The target is a bacterial response regulatory domain-containing protein: MSTTKSVKQILIVEDDRPMARALELKLNNSGFAAKAVNDGEEALMELEKNKYDLMLLDLVMPKLDGFGVMSALRTKKIKIPIIVSSNLSQESDVVRAKSLGAVDYFIKSDTPISEVVTHVKKILGI

The starting binder is a 119-residue nanobody: EVQLVESGGGLVQPGGSLRLSCAASGFNFDEYLMSWVRQAPGKGLEWVATILWDGTFADYVDSVKGRFTISRDNAKKSLYLQMNSLRAEDTAVYYCARYAFSKSEAVYRGQGTLVTVSS

Predicted complex (target, then binder):
């Protein structure tokens, strides 16, 4: 059994540049390899080019929104853990996100940026 | 409870400068992104600027880039907006906001401080 440990690759899909930068910094400083893209179309292109262990996905974005990204991944049969990070807090939004494959959902307005690392570690089992 | 108190507004001539301040309490200030938003007479809220928790990165609406500077002092739990080269269209009530969502919402904000740019 190999003792080599690979760095987990995180795709951040967030159109707000300060938030995208904050998430990149927090995750990279926690031992991940995080990369941000700023819309859903860029997210789909990035997932076709590179392998990621987890995606942090905002629902409200220009061009292709987060629901659209998740629907496209289902059509393409791309399986990746998705944590939704959004201020959309209605139960129907949470249910819809989970029906499309989200494994976790947190409300950005109620969540300190530091807790994002906790969510990622929980999903990745570390 | 979250409290944000803005100050530093006033009447200024075009081309002038003002520095806005915001005193924060009731939350762990250094764990949150902070923003300035403004509301011109008869308009909705417009995002102005956002700054990271540690002050190392900030972004601005295009109309104020190069003229406004957002900053913060986590030891004093304070947020600032230095406004230079002011124009009539900058006239608005300015609000300090705990950034919690994309550019279209400010869940927690103070009462605001009025900036009037007029000859």
């Amino acid at each position: 059994m190999s003792t080599t440990k690979s760095v987990k690759q995180i795709l951040i899909v967030e159109d707000d540049r300060p938030m995208a930068r904050a998430l990149e910094l927090k995750l990279n400083n926690s031992g991940f390899a995080a990369k941000a893209v700023n819309d859903g179309e860029e997210a789909l292109m990035e997932l076709e080019k590179n392998k990621y262990d987890l995606m942090l996905l905002d629902l409200v974005m220009p061009k292709l929104d987060g629901f659209g990204v998740m629907s496209a991944l289902r059509t393409k049969k791309i399986k990746i853990p998705i944590i939704v990070s959004s201020n959309l807090s209605q139960e129907s939004d949470v249910v819809r996100a989970k029906s499309l494959g989200a494994v976790d959902y947190f409300i950005k307005s109620d969540t300190p940026i530091s807790e994002v690392v906790t969510h990622v570690k929980k999903i990745l089992g570390i | 409870e979250v409290q944000l108190v803005e100050s530093g507004g006033g009447l200024v001539q075009p081309g002038g400068s003002l520095r806005l301040s915001c005193a924060a309490s009731g939350f762990n200030f250094d764990e949150y992104l902070m923003s300035w938003v403004r509301q011109a007479p008869g308009k909705g809220l417009e995002w102005v600027a956002t700054i990271l928790w540690d002050g190392t990165f900030a972004d601005y609406v295009d109309s104020v880039k190069g003229r406004f500077t957002i900053s913060r002092d986590n030891a004093k739990k304070s947020l600032y907006l230095q406004m230079n080269s002011l124009r009539a269209e900058d006239t608005a009530v300015y609000y300090c906001a705990r950034y919690a969502f994309s550019k279209s919402e400010a869940v927690y904000r103070g009462q605001g401080t009025l900036v009037t740019v007029s000859s």

The site on the target is mostly helical. One stretch, Asp16 to Lys26, mixes nonpolar Pro18, Met19, Ala22 and Leu25 with positively charged Arg17 and Arg21. Alongside lie Asn87, in a loop, and a second stretch from Lys108 to Ser114. Numbering is sequential along each chain, with no antibody scheme, and the binder's loops are CDR1, CDR2 and CDR3. Every structure here is computed, and every effect comes from comparing predictions rather than measurements.

Is Tyr32Ile/Asp59Gly/Phe101Tyr a gain or a loss for binding, in your view?

Result: Seemingly a loss, going by the prediction. The mutant changes one residue in each binder loop, but neither it nor the starting design docks convincingly, so contacts cannot explain the difference. The starting design remains the parent, the best so far and the base for new edits.

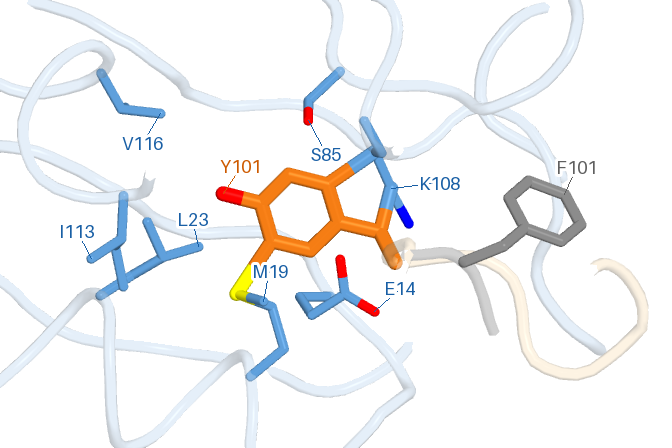
Phe101Tyr is shown with target Met19, Lys108 and Ile113, the old side chain in gray, the new in orange and target residues in blue. Dashes in these pictures mark polar contacts in a single prediction; the text counts only contacts that most of the models share.

Does Tyr32Trp/Trp53Tyr improve binding to the target?

Result: Yes, predicted binding improves greatly, and a credible complex appears. In CDR1, the broad ring of Trp32 lies against target Ser109, Asp110, Thr111 and Pro112. In CDR2, Tyr53 nestles among target Ala22, Lys26 and Ile113 and hydrogen-bonds to the Lys26 backbone. These aromatics plausibly anchor both stretches of the site, though their contributions cannot be separated. This mutant becomes the parent.

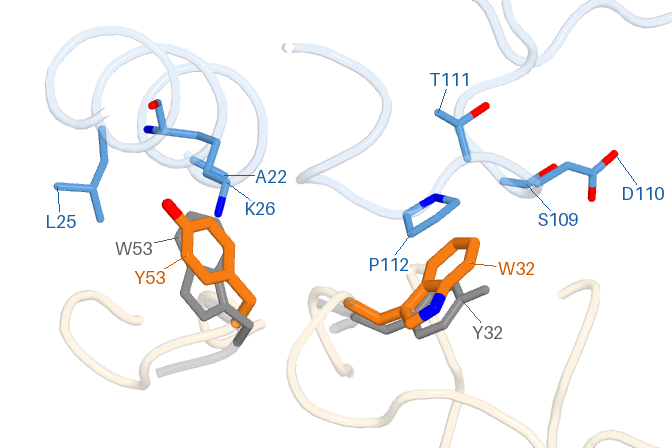
Tyr32Trp and Trp53Tyr are shown with target Ala22, Lys26 and Ser109 to Pro112.

Can you determine whether binding rises after Phe57Tyr/Tyr99Ile?

Result: It is predicted to fall sharply. In CDR3, Tyr99 hydrogen-bonds to target Asp16 and rests on Met19, whereas isoleucine, lacking a hydroxyl, meets Ser109 instead. In CDR2, residue 57 keeps target Arg21 but loses Pro18. Either edit could contribute, and neither is kept.

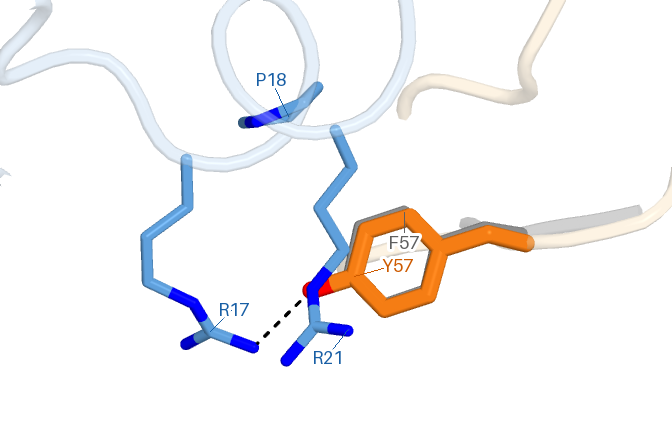
Phe57Tyr is shown with target Arg17, Pro18 and Arg21.

Does Arg98Tyr/Tyr99Ile/Phe101His compromise recognition of the target?

Result: Yes, modelled recognition suffers badly. In the parent's CDR3, Arg98 hydrogen-bonds to the target's Ser109 backbone, while Tyr99 and Phe101 engage target Asp16. The mutant has no reliable placement, perhaps because those hydrogen bond donors are replaced. The parent stands.

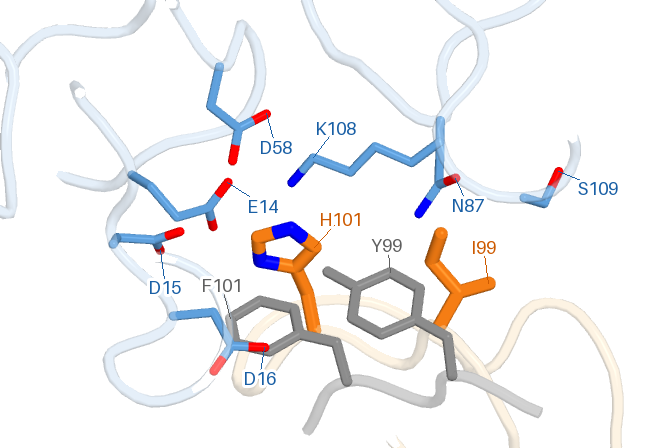
Tyr99Ile and Phe101His are shown with target Asp16, Asn87 and Ser109.

Would you call Leu52Ile/Phe57Tyr/Ser104Leu a gain or a loss?

Result: A large predicted gain, and the new parent. The contacts do not show why. In CDR2, Ile52 retains target Pro18 and Ala22 but gives up Arg21, and Tyr57 covers Pro18 and Arg21 just as phenylalanine does. CDR3 residue 104 has no lasting contact in either form, and binder Asp59 loses a salt bridge to target Arg17. Since Phe57Tyr is tolerated here, Tyr99Ile looks the likelier culprit in their earlier pairing.

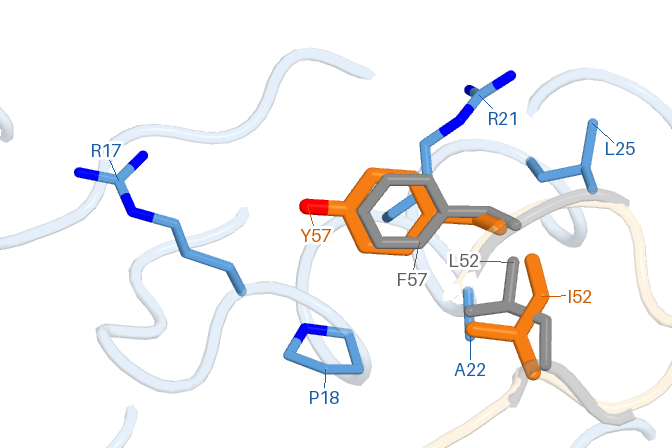
Leu52Ile and Phe57Tyr are shown with target Pro18, Arg21 and Ala22.

Does Ile52Leu/Tyr57Arg/Asp59Asn improve binding?

Result: No, it makes predicted binding much worse. All three CDR2 residues touch target Pro18 in the parent, while the mutant cannot be placed with confidence. Adding a positive charge and removing a negative one near target Arg17 and Arg21 probably creates repulsion. The edits are dropped.

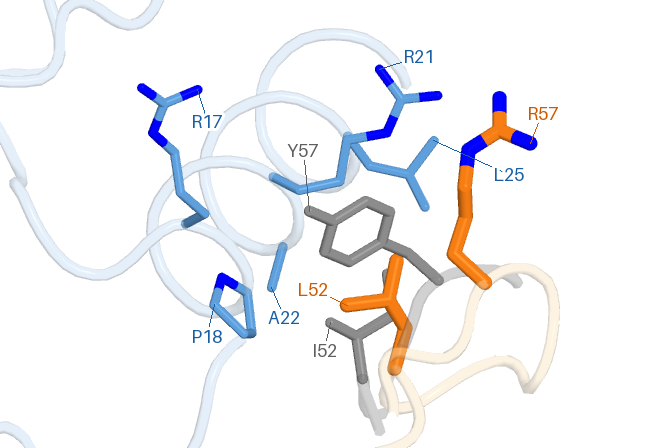
Ile52Leu and Tyr57Arg are shown with target Arg17, Pro18 and Arg21.

Does binding rise after Thr56Ser/Phe101Gly/Ser102Thr?

Result: Yes, it rises in the prediction. In CDR3, Phe101 has no steady contact in this parent, whereas Gly101 grazes target Asp16 and Met19. Binder residue 102 shifts its light touch from Asp16 to Asn87, and CDR2 residue 56 still brushes target Leu25.

Next door, binder Ala100 gains a backbone hydrogen bond to target Asn87 and contact with Ser109, so a flexible glycine may let the loop settle closer. Although binder Asp59 and Tyr99 lose their packing against target Pro18 and Met19 respectively, all three edits carry forward.

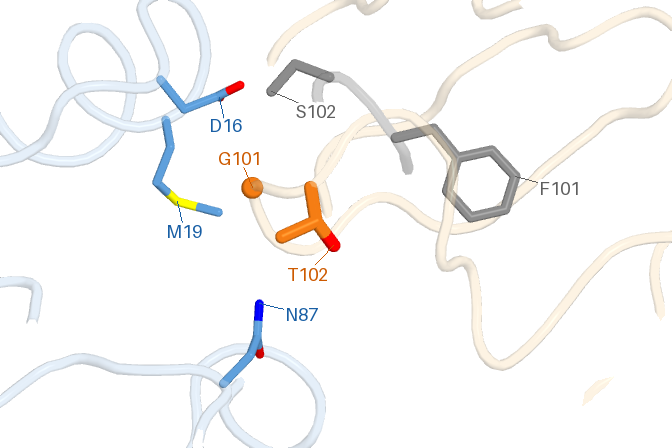
Phe101Gly and Ser102Thr are shown with target Asp16, Met19 and Asn87, the old binder laid onto the new pose.

Does Glu31Trp/Tyr53Val compromise recognition?

Result: Yes, computed recognition is severely compromised. In CDR1, Glu31 sits against target Pro112, makes a backbone-to-backbone hydrogen bond with Ile113, and bonds to the backbone and side chain of Ser114. Tryptophan keeps only the Pro112 contact. Binder Val53, short and without a hydroxyl, merely skims target Ile113. With two apparent anchors weakened, the mutant is set aside.

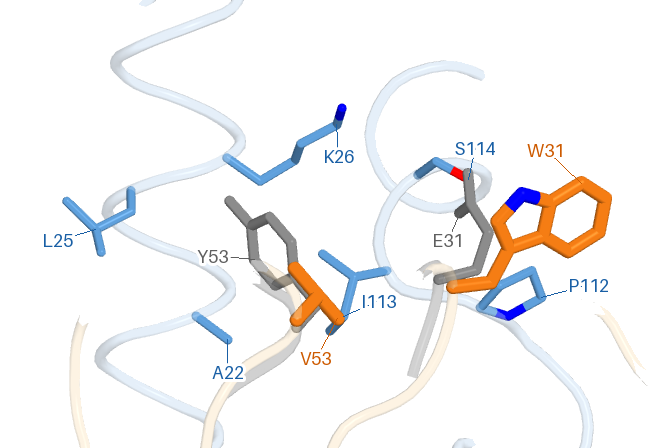
Glu31Trp and Tyr53Val are shown with target Lys26, Pro112, Ile113 and Ser114.

Is Tyr57Lys/Gly101Tyr a gain or a loss for binding?

Result: Seemingly a heavy loss, as modelled. Binder Lys57 abandons the ring's contacts with target Pro18 and Arg21, consistent with like charges repelling. Binder Tyr101 reaches target Lys108 and Ser109, but its neighbor Ala100 loses Ser109. The parent is unchanged.

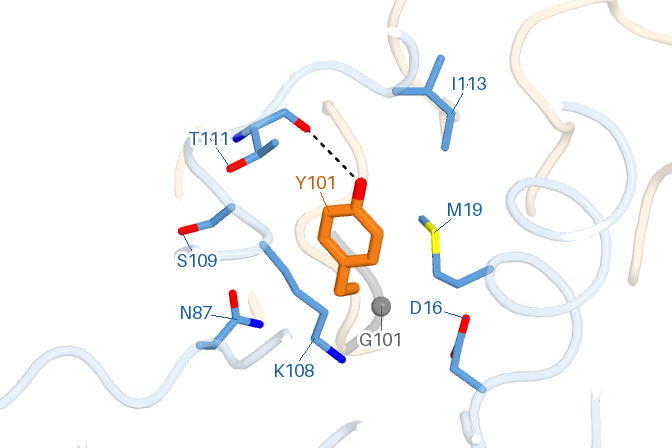
Gly101Tyr is shown with target Asp16, Lys108 and Ser109.

Does Asp54Pro/Val107Thr improve binding to the target?

Result: No, expected binding is far worse. Asp54 in CDR2 and Val107 in CDR3 only brush target Leu25 and Ser109 respectively, and both touches vanish. Elsewhere, binder Tyr53 loses target Ala22 and Ile113, and binder Glu31 loses its bond to the Ser114 backbone. Proline may distort the loop that presents Tyr53, though it is not tested alone. Neither edit is kept.

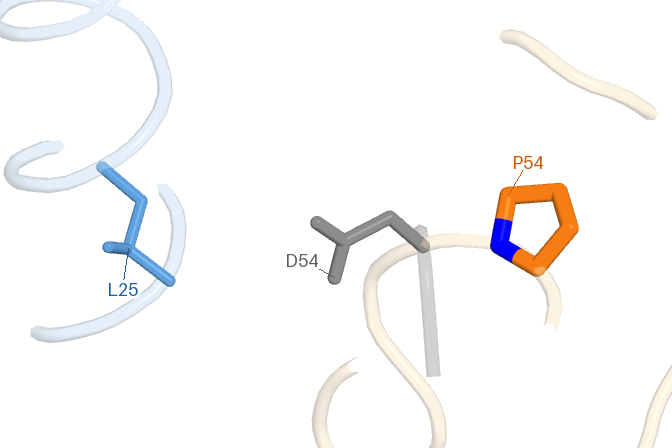
Asp54Pro is shown with target Leu25.

Can you tell whether binding rises after Thr50Arg/Tyr53Trp/Tyr57Arg?

Result: Predicted binding falls steeply, and no trustworthy complex remains. The parent's Thr50 and Tyr57 both rest on target Pro18, so the new arginines would probably sit near the target's own. Tryptophan also removes the hydroxyl that binder Tyr53 offers to the target's Lys26 backbone. The parent stays.

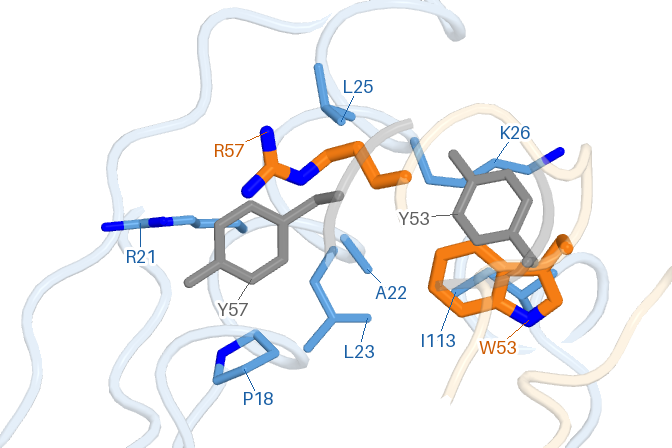
Tyr53Trp and Tyr57Arg are shown with target Pro18, Arg21 and Lys26.

Does Glu31Tyr/Tyr53Phe compromise recognition of the target?

Result: Yes, and the predicted damage is large. Binder Phe53 preserves tyrosine's packing but lacks the hydrogen bond to target Lys26. Binder Tyr31 keeps target Pro112 and the Ile113 backbone bond, yet only leans on Ser114 without bonding to it. Because packing survives, the lost hydrogen bonds are the likely cause, in unknown proportions. Both edits are discarded.

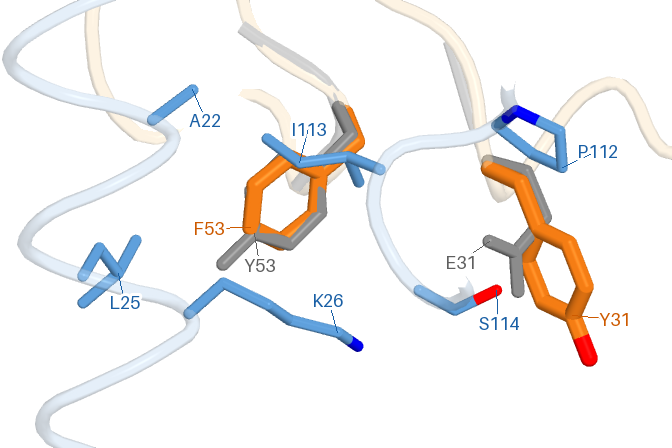
Glu31Tyr and Tyr53Phe are shown with target Lys26, Ile113 and Ser114.

In your view, is Glu31Ile/Leu33Phe/Asp54Met a gain or a loss?

Result: A major computed loss, with no dependable docking. Isoleucine cannot reproduce the side-chain hydrogen bonds of binder Glu31. In the same loop, Leu33 fits against target Pro18, Met19 and Ala22, where phenylalanine may be too bulky. The effect of replacing the binder's peripheral Asp54 is unclear. The parent holds.

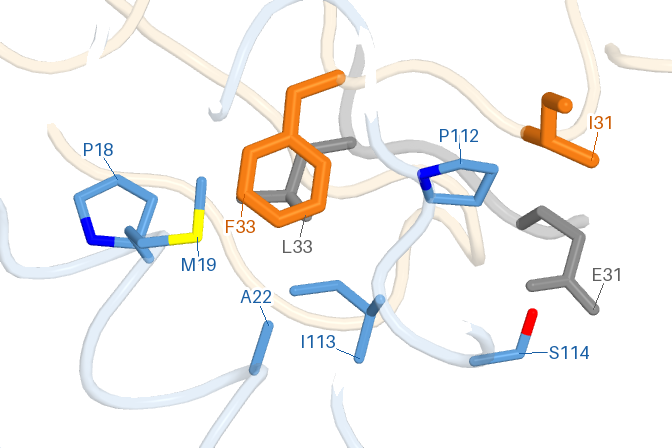
Glu31Ile and Leu33Phe are shown with target Pro18, Met19, Ala22 and Ser114.

Does Tyr57Ile/Asp59Glu improve binding?

Result: No, it is predicted to be roughly neutral. Where binder Asp59 hardly reaches the target, the longer glutamate forms salt bridges with Arg17 and Arg21 and contacts Pro18. However, binder Ile57 keeps only Arg21, binder Ile52 loses Pro18, and binder Tyr53 loses target Leu25. Better charge pairing may offset poorer packing, and the parent is retained.

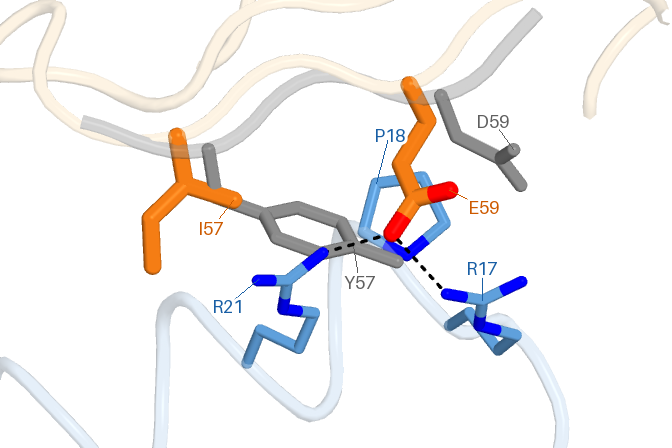
Tyr57Ile and Asp59Glu are shown with target Arg17, Pro18 and Arg21.

Does binding rise after Trp32Arg/Ile52Trp/Asp59Trp?

Result: No, modelled binding falls a long way, and the binder's position becomes uncertain. Arginine removes the broad ring covering target Ser109 to Pro112, while two tryptophans in CDR2 may crowd the surface around target Pro18. None of these edits carries forward.

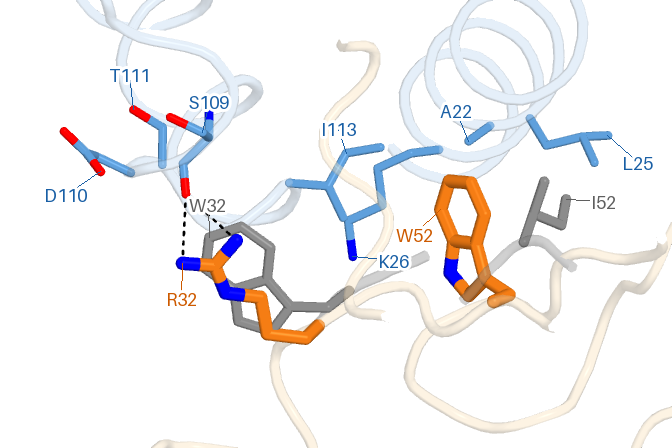
Trp32Arg and Ile52Trp are shown with target Ala22, Ser109, Asp110 and Thr111.

Does Glu31Val/Arg98Asn/Gly101His compromise recognition?

Result: Yes, recognition is expected to be much poorer. Binder His101 does gain hydrogen bonds to target Glu14 and Lys108, and presses against Asp16 and Asn87. But binder Val31 retains only target Pro112, binder residue 98 loses its faint touch on Ser109, and binder Ala100 lets go of Asn87 and Ser109. The new contacts apparently cannot repay those losses, so the parent stands.

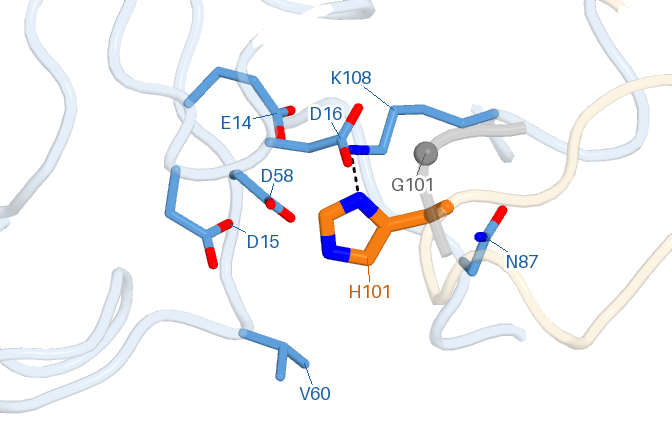
Gly101His is shown with target Glu14, Asp16, Asn87 and Lys108.

The best design overall, predicted to bind far better than the start and with a confidently modelled interface, carries Tyr32Trp/Leu52Ile/Trp53Tyr/Thr56Ser/Phe57Tyr/Phe101Gly/Ser102Thr/Ser104Leu: EVQLVESGGGLVQPGGSLRLSCAASGFNFDEWLMSWVRQAPGKGLEWVATIIYDGSYADYVDSVKGRFTISRDNAKKSLYLQMNSLRAEDTAVYYCARYAGTKLEAVYRGQGTLVTVSS

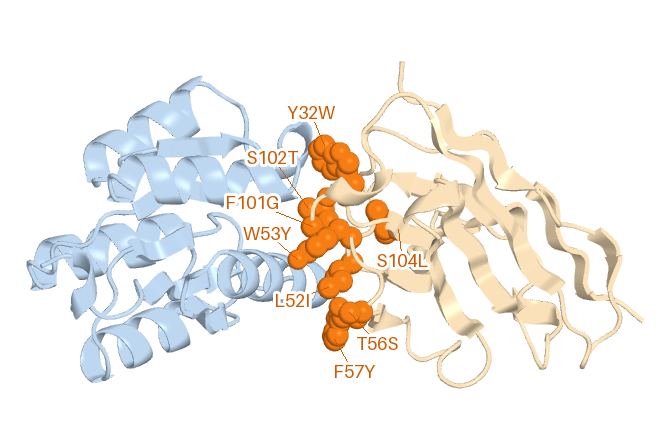
The final complex shows the target in pale blue and the binder in pale orange, with side chains that differ from the start as orange spheres.

Against this target, the predictions favor aromatic packing combined with specific hydrogen bonds. In CDR1, that means tryptophan at 32 across target Ser109 to Pro112, and glutamate at 31 bonding to target Ile113 and Ser114. In CDR2, it means tyrosine at 53, with a hydroxyl for the target's Lys26 backbone. The binder's modestly sized Leu33, Thr50 and Ile52 surround target Pro18, and its Tyr57 ring covers Pro18 and Arg21. In CDR3, the favored arrangement bonds Tyr99 to target Asp16 and the Ala100 backbone to target Asn87, with a small residue at 101.

Since every mutant combines edits, the warnings are inferences. The predictions disfavor positive charge near target Arg17 and Arg21, extra bulk at binder positions 33, 52 and 101, proline beside Tyr53, and trading the hydrogen-bonding side chains at binder positions 31, 53 and 99 for ones that only pack.